Interviewer: How does a binder grip a surface where greasy side chains lie among charged ones, spread over helices, strands and loops? That is the problem on this GNAT family N-acetyltransferase from Bacteroidota, and our binder is a nanobody, numbered sequentially.

Target: MYKTFETERLILKPTDLEDAEFILALLNTPKWLQFIGDRNVQNREDALHYIKTRILYQYERLGYGNYTVIRKEDGVKIGSCGLYDREGLEGIDIGFAFFPEYEGKGYGFEAASRILKAAIEDFSLKKIKAITNLENYASQKLLEKIGLVKVDKIKMHNDELFLFELSV

Starting binder: QVQLQESGGGLVQAGGSLRLSCAASGSIGSFFRNGWYRQAPGKQRELLASIRKRGNINYADSVKDRFTISRDNAKNTVYLQINSLKPEDTAVYYCNSLYDLNEYGLMAYWGQGTQVTVSS

In silico complex, binder last:
Amino acid sequence: MYKTFETERLILKPTDLEDAEFILALLNTPKWLQFIGDRNVQNREDALHYIKTRILYQYERLGYGNYTVIRKEDGVKIGSCGLYDREGLEGIDIGFAFFPEYEGKGYGFEAASRILKAAIEDFSLKKIKAITNLENYASQKLLEKIGLVKVDKIKMHNDELFLFELSV
Amino acid sequence: QVQLQESGGGLVQAGGSLRLSCAASGSIGSFFRNGWYRQAPGKQRELLASIRKRGNINYADSVKDRFTISRDNAKNTVYLQINSLKPEDTAVYYCNSLYDLNEYGLMAYWGQGTQVTVSS
């Protein structure tokens, strides 16, 4: 129903209810809790509810959202990447998160780069944003590598964040 | 790998014009998008103009009637014509291009910048 995207090593599949255990695990990684924030997803039923109310709801409204990143060589779900209509931020932002054991292998760039291309070509977005923690240097470098430029420092809730943008 | 080289900057009197060039070379994927930026001392980089492979062009409001972006596909070069220059246009001008590297996705490249200095 919704488009799946591919790269050399990855399949970027629209996240659905069969990803409940994966979502539960990912949202409770140390880096997720540190940089993105606790979504209070503590069990499989919470994960199903999160997928329904946050992920599937956005797909129904916009036709894009969170993608489960699957490594082609072994079929393992290694992280997520997507385009989000985030409360408190005007416009659509790109985001990504990976399990620790799959970091440092270029998967983040590969996934984010492909999703950015889809944002522009498939979904006709004219501006793509990103927000990141001031201390999340890896994400800042990745965003710059795919063409987003730091344009501001903003406050959201209790945090100062960098705002990155790419206009096309 | 793609290399970008800006040229065409320099010292110019207020009211004058310059034509900036951003030439691409190297092992190139498909051109996807270019943006011309400028950065004055102590400020963040400011997007001035962008041009997509499919021809869509956008300008910042501050330069909309004075700057013109264009691309020569045969030369792999993007131009920024900057007219009616004012002292406040003094900055280093950078080009940033996205290239489609096929299965590797989009990759951004920056030039080293070219100085534009507008005297009163």

Designer: Every structure and binding outcome here is computed, not measured. Each round mutates the best design so far and is judged against it.

Interviewer: We begin with Arg54Gln and Met107Ile. Arg54, in CDR2, has no stable target contact, while Met107, in CDR3, rests on target Phe109 and Lys145. Help, hindrance or neither?

Designer: Neither, by prediction, so the starting design stays. Gln54 remains unengaged, Ile107 keeps both neighbours, and binder Lys53 gains a salt bridge to target Glu121 without evident net benefit.

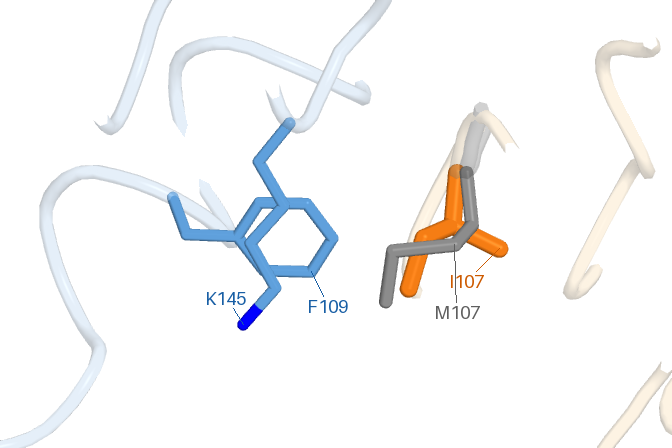
Met107Ile beside target Phe109 and Lys145, with the old side chain gray, the new one orange and target residues blue. Only one of the repeated predictions is pictured each time, with dashes for its possible hydrogen bonds; the discussion ignores those that don't recur across predictions.

Interviewer: Gly105 in CDR3 only grazes target Ser113. What would you anticipate from Gly105Leu?

Designer: A predicted improvement, and we carry it forward. Leucine lies against target Phe109 and Glu110, probably covering helix surface that glycine, lacking a side chain, leaves bare.

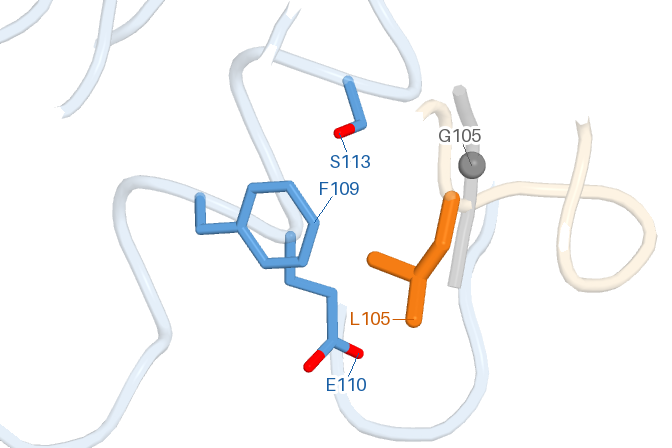
Gly105Leu with target Phe109, Glu110 and Ser113.

Interviewer: Next door, Leu106 touches target Leu116 and Lys117, and its backbone hydrogen-bonds to Ser113. Is Leu106Tyr better or worse?

Designer: Far worse in the model. Tyrosine keeps the backbone bond and Lys117 and hydrogen-bonds to target Glu121, but loses Leu116. Binder Phe32 also loses contacts, so the ring may be crowding this spot.

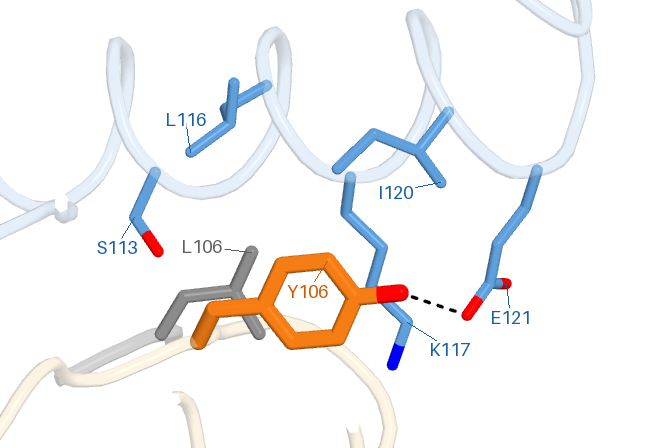
Leu106Tyr with target Ser113, Leu116, Lys117 and Glu121.

Interviewer: In CDR3, Asp100 forms a salt bridge with target Lys117, and Ala108 bonds backbone to backbone with target Lys145. Do Asp100Tyr and Ala108Thr together keep, gain or lose binding?

Designer: They are expected to lose a great deal. Tyr100 leans on Lys117 and hydrogen-bonds to target Glu121, while Thr108 meets Lys145 and Gly147 without the backbone bond. That missing bond may matter, but the blame cannot be divided.

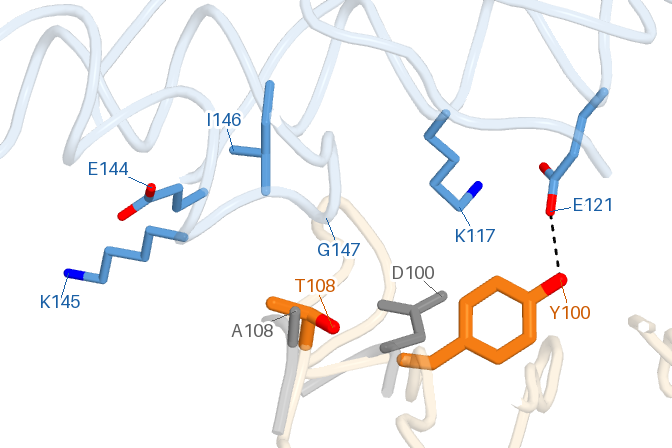
Ala108Thr and Asp100Tyr with target Lys117, Glu121, Lys145 and Gly147.

Interviewer: Phe32 in CDR1 sits against target Lys117, Ile120 and Glu121, and Leu105 against Phe109 and Glu110. Does Phe32Arg with Leu105Ile bind more tightly?

Designer: No, predicted binding is weaker. Ile105 keeps the same partners. Arg32 pairs with Glu121, but gives up Ile120 and brings positive charge near Lys117. That looks a poor trade, though either mutation could contribute.

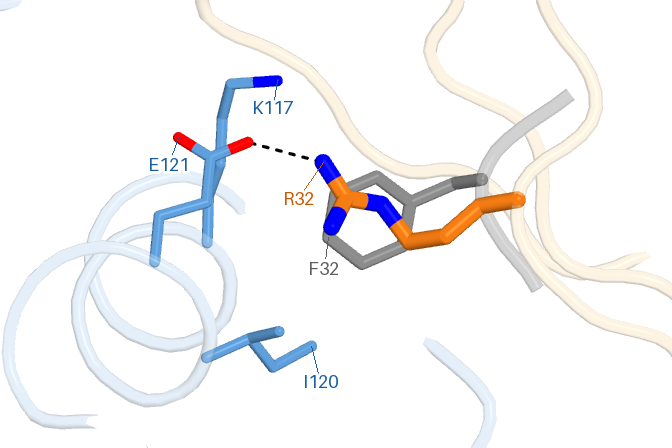
Phe32Arg with target Lys117, Ile120 and Glu121.

Interviewer: Arg33, also in CDR1, lies along target Leu166 and Val168 and hydrogen-bonds to the Ser167 backbone. Does Arg33His hurt or help?

Designer: It hurts, the prediction says. Histidine retains the hydrogen bond and Val168 but loses Leu166, perhaps because it lacks arginine's reach.

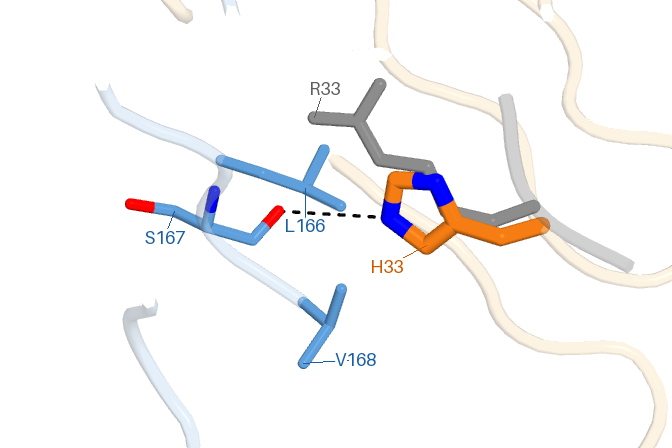
Arg33His with target Leu166, Ser167 and Val168.

Interviewer: Back to Ala108 and its backbone bond with target Lys145. What is your verdict on Ala108Gly?

Designer: A large computed hindrance. The bond survives, although binder Leu98 loses contact with target Ile146. Glycine's flexibility may unsettle the loop, but the contacts alone don't explain so large a drop.

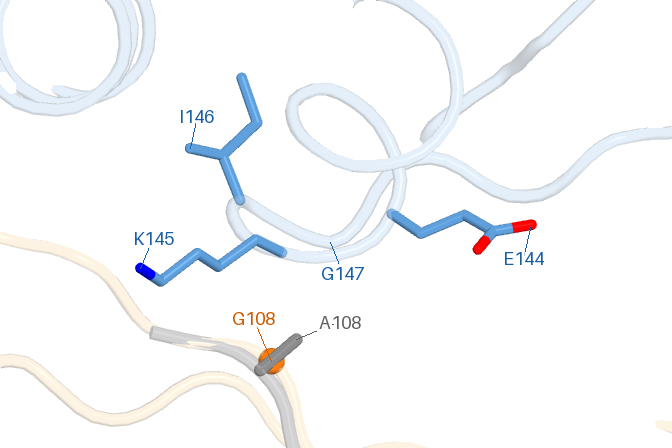
Ala108Gly with target Glu144, Lys145, Ile146 and Gly147.

Interviewer: And what would you expect from Ala108Val, at that same backbone contact?

Designer: A predicted decline. Valine touches target Lys145, Ile146 and Gly147, but the backbone bond goes, as with threonine. Alanine seems small enough to let the backbones meet while restraining the loop more than glycine does.

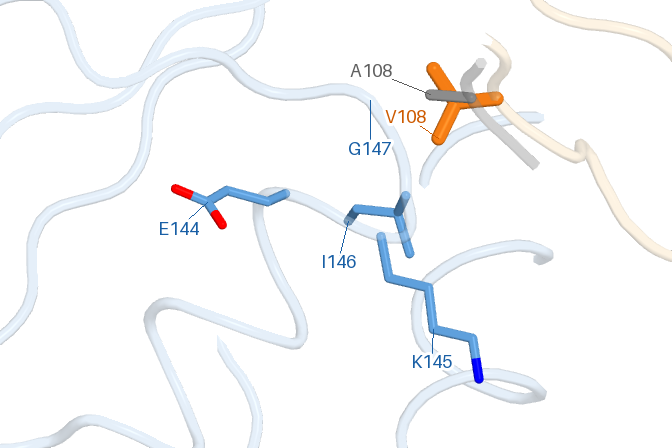
Ala108Val with target Lys145, Ile146 and Gly147.

Interviewer: Met107 still rests on target Phe109 and Lys145. Does Met107Glu leave binding better or worse?

Designer: Better in the model, and it joins Leu105 in the best design so far. Glutamate keeps both contacts, as isoleucine does. Its negative charge may suit the nearby lysine, though no salt bridge appears.

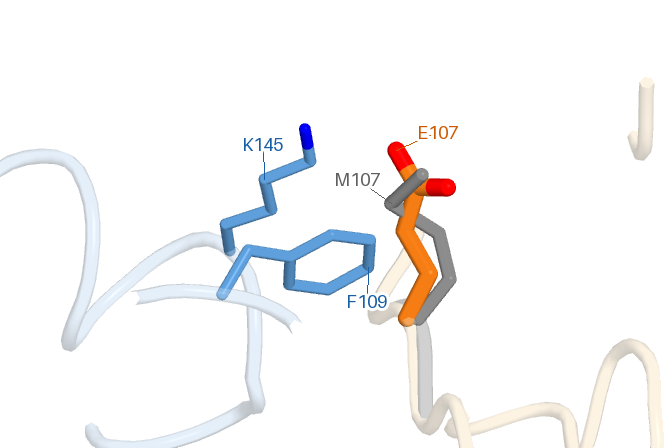
Met107Glu with target Phe109 and Lys145.

Interviewer: Now Asp100Pro with Tyr104Asp, both in CDR3. Asp100 pairs with target Lys117, while Tyr104 touches target Thr7, Glu8 and Glu110 and hydrogen-bonds to Glu8. Keep, gain or lose?

Designer: Likely to gain, so both are carried forward. Pro100 makes no lasting contact, and Asp104 touches only Thr7. Binder Leu101 now reaches target Phe109, while Leu105 leaves it and meets Ser113. Proline may favor a useful loop shape, but neither mutation can be credited alone.

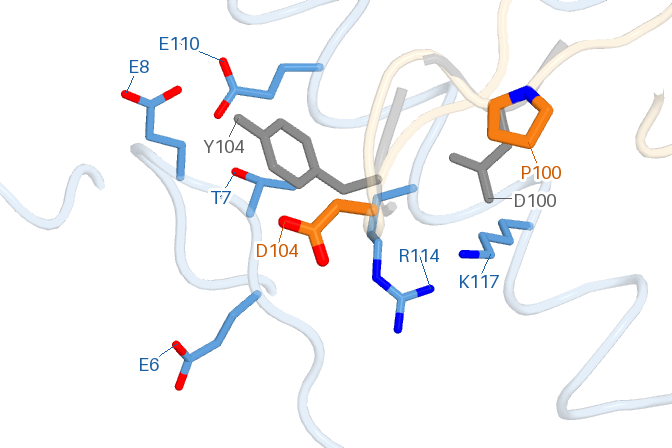
Tyr104Asp and Asp100Pro with target Thr7, Glu8, Glu110 and Lys117.

Interviewer: Asn56 in CDR2 has no consistent partner on the target. Does Asn56Arg tighten binding?

Designer: No, predicted binding is essentially unchanged, and Asn56 stays. Arginine comes near the like charge of target Lys126, apparently at little cost, and finds nothing to hold.

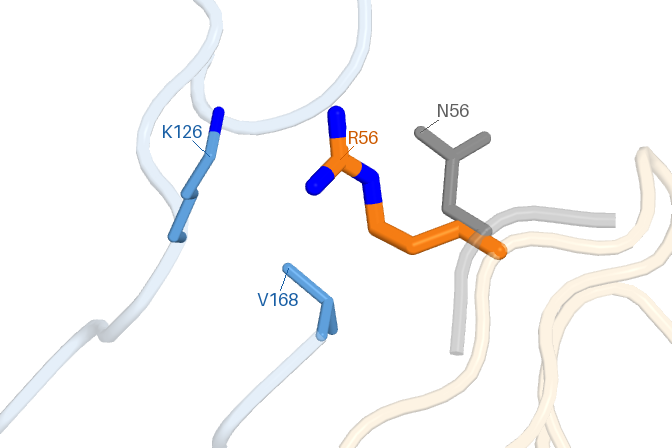
Asn56Arg with target Lys126 and Val168.

Interviewer: Arg33 still spans target Leu166 and Val168 and bonds to the Ser167 backbone. Does Arg33Tyr hurt or help?

Designer: It is predicted to hurt. Tyrosine touches all three residues and keeps the hydrogen bond, so the contacts offer no explanation. Arginine's charge or flexibility may count.

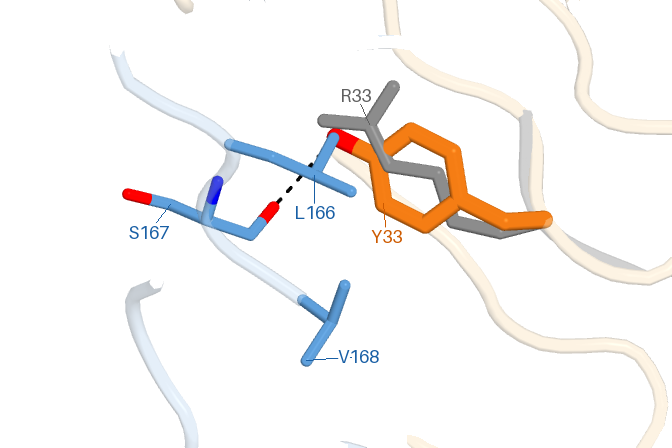
Arg33Tyr with target Leu166, Ser167 and Val168.

Interviewer: Leu106 now touches target Lys117 and keeps its backbone bond to Ser113. Your verdict on Leu106Ile?

Designer: A hindrance in the model, although isoleucine preserves both and adds target Leu116. Taken with tyrosine, this suggests that leucine's particular shape fits best against the helix.

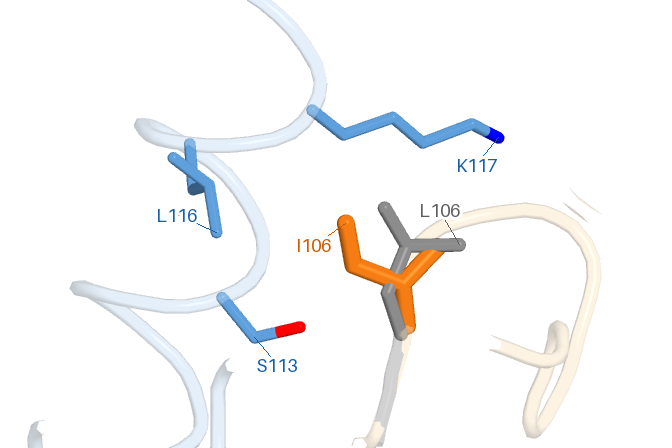
Leu106Ile with target Ser113, Leu116 and Lys117.

Interviewer: What would you anticipate from Arg33Lys, which keeps a positive charge where arginine meets target Leu166, Ser167 and Val168?

Designer: A steep predicted decline. Lysine holds only Val168, losing Leu166 and the hydrogen bond. Charge alone apparently cannot replace arginine's flat, hydrogen-bonding guanidinium group.

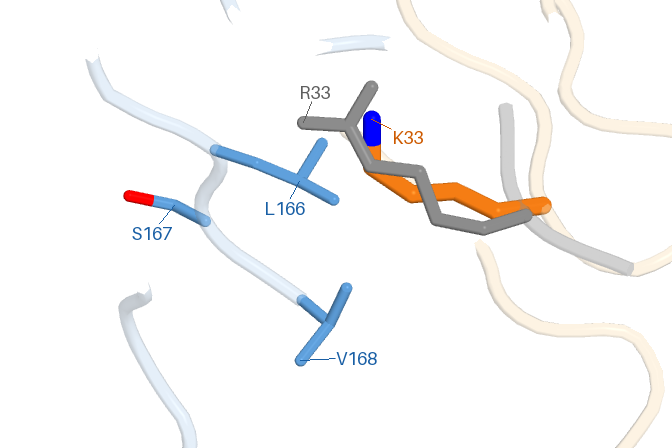
Arg33Lys with target Leu166, Ser167 and Val168.

Interviewer: Is Arg33Met, long but uncharged, better or worse against those same target residues?

Designer: Worse, by computation. Methionine covers Leu166 and Val168 but makes no bond to Ser167. Arginine seems to succeed by combining reach, hydrogen bonding and charge, which none of these replacements does.

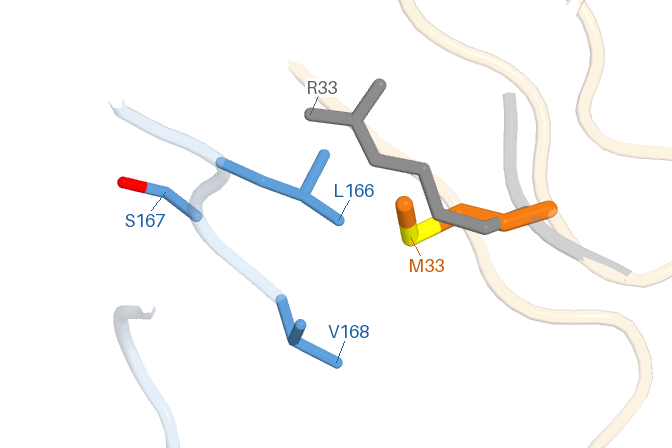
Arg33Met with target Leu166, Ser167 and Val168.

Interviewer: Arg52 in CDR2 also leans on target Val168. Does Arg52Ile keep, gain or lose binding?

Designer: It is likely to keep it, so Arg52 stays. Isoleucine touches the same valine, suggesting that this contact depends on nonpolar surface more than charge.

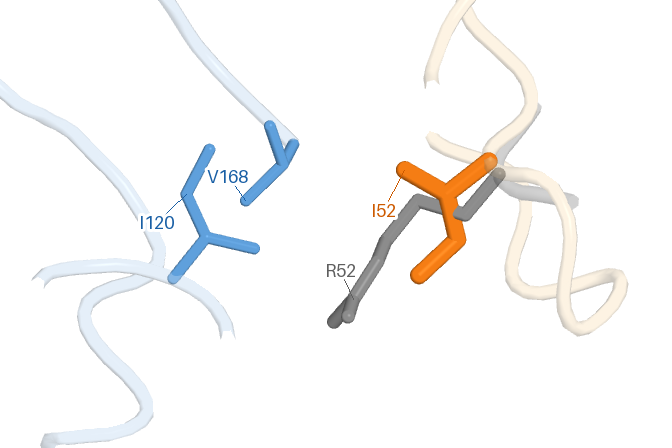
Arg52Ile with target Ile120 and Val168.

Interviewer: Phe32 now covers target Ile120 and Glu121. Does the Phe32Trp variant bind more tightly?

Designer: No, the prediction is about level, and Phe32 stays. Tryptophan keeps both contacts and hydrogen-bonds to Glu121, while binder Arg33 loses target Val168. Either aromatic ring appears to serve.

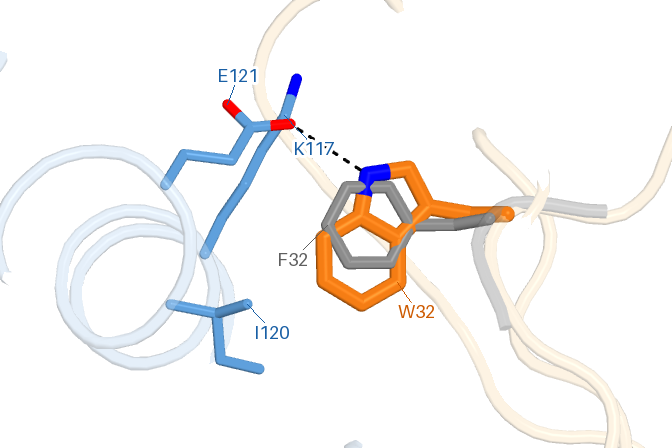
Phe32Trp with target Lys117, Ile120 and Glu121.

Interviewer: Which design comes out best overall?

Designer: The one carrying Asp100Pro, Tyr104Asp, Gly105Leu and Met107Glu, all in CDR3. It is predicted to bind far better than the start, with a confidently modelled interface.

Final binder: QVQLQESGGGLVQAGGSLRLSCAASGSIGSFFRNGWYRQAPGKQRELLASIRKRGNINYADSVKDRFTISRDNAKNTVYLQINSLKPEDTAVYYCNSLYPLNEDLLEAYWGQGTQVTVSS

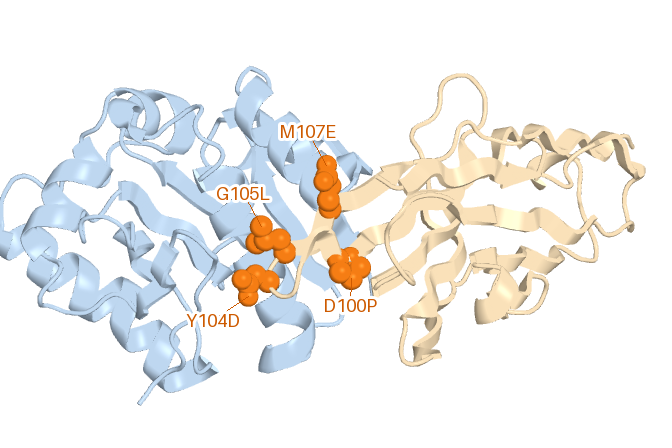
The whole final complex, with the target pale blue, the binder pale orange and side chains that differ from the start as orange spheres.

Interviewer: So what does this target want from a binder?

Designer: The predictions favor a CDR3 fitted closely to the target's helices. That means leucine at binder position 105 against target Glu110, Ser113 and Arg114, leucine at 106 with its backbone bonded to Ser113, glutamate at 107 beside Phe109 and Lys145, and alanine at 108 bonded to the Lys145 backbone. Pro100 and Asp104 are favored as a pair.

In CDR1, they favor an aromatic ring at 32 over target Ile120, and arginine at 33 along Leu166 to Val168. Binder Tyr37 and Trp110 on target Val149, and Asn58 at the Val168 backbone, also contribute contacts but are untested, while positions 52 and 56 look tolerant.

The predictions argue against replacing Arg33, putting a ring or an early branch at 106, or making 108 smaller or bulkier. An extra contact or hydrogen bond is no guarantee of a predicted gain here, especially if it disturbs an existing fit.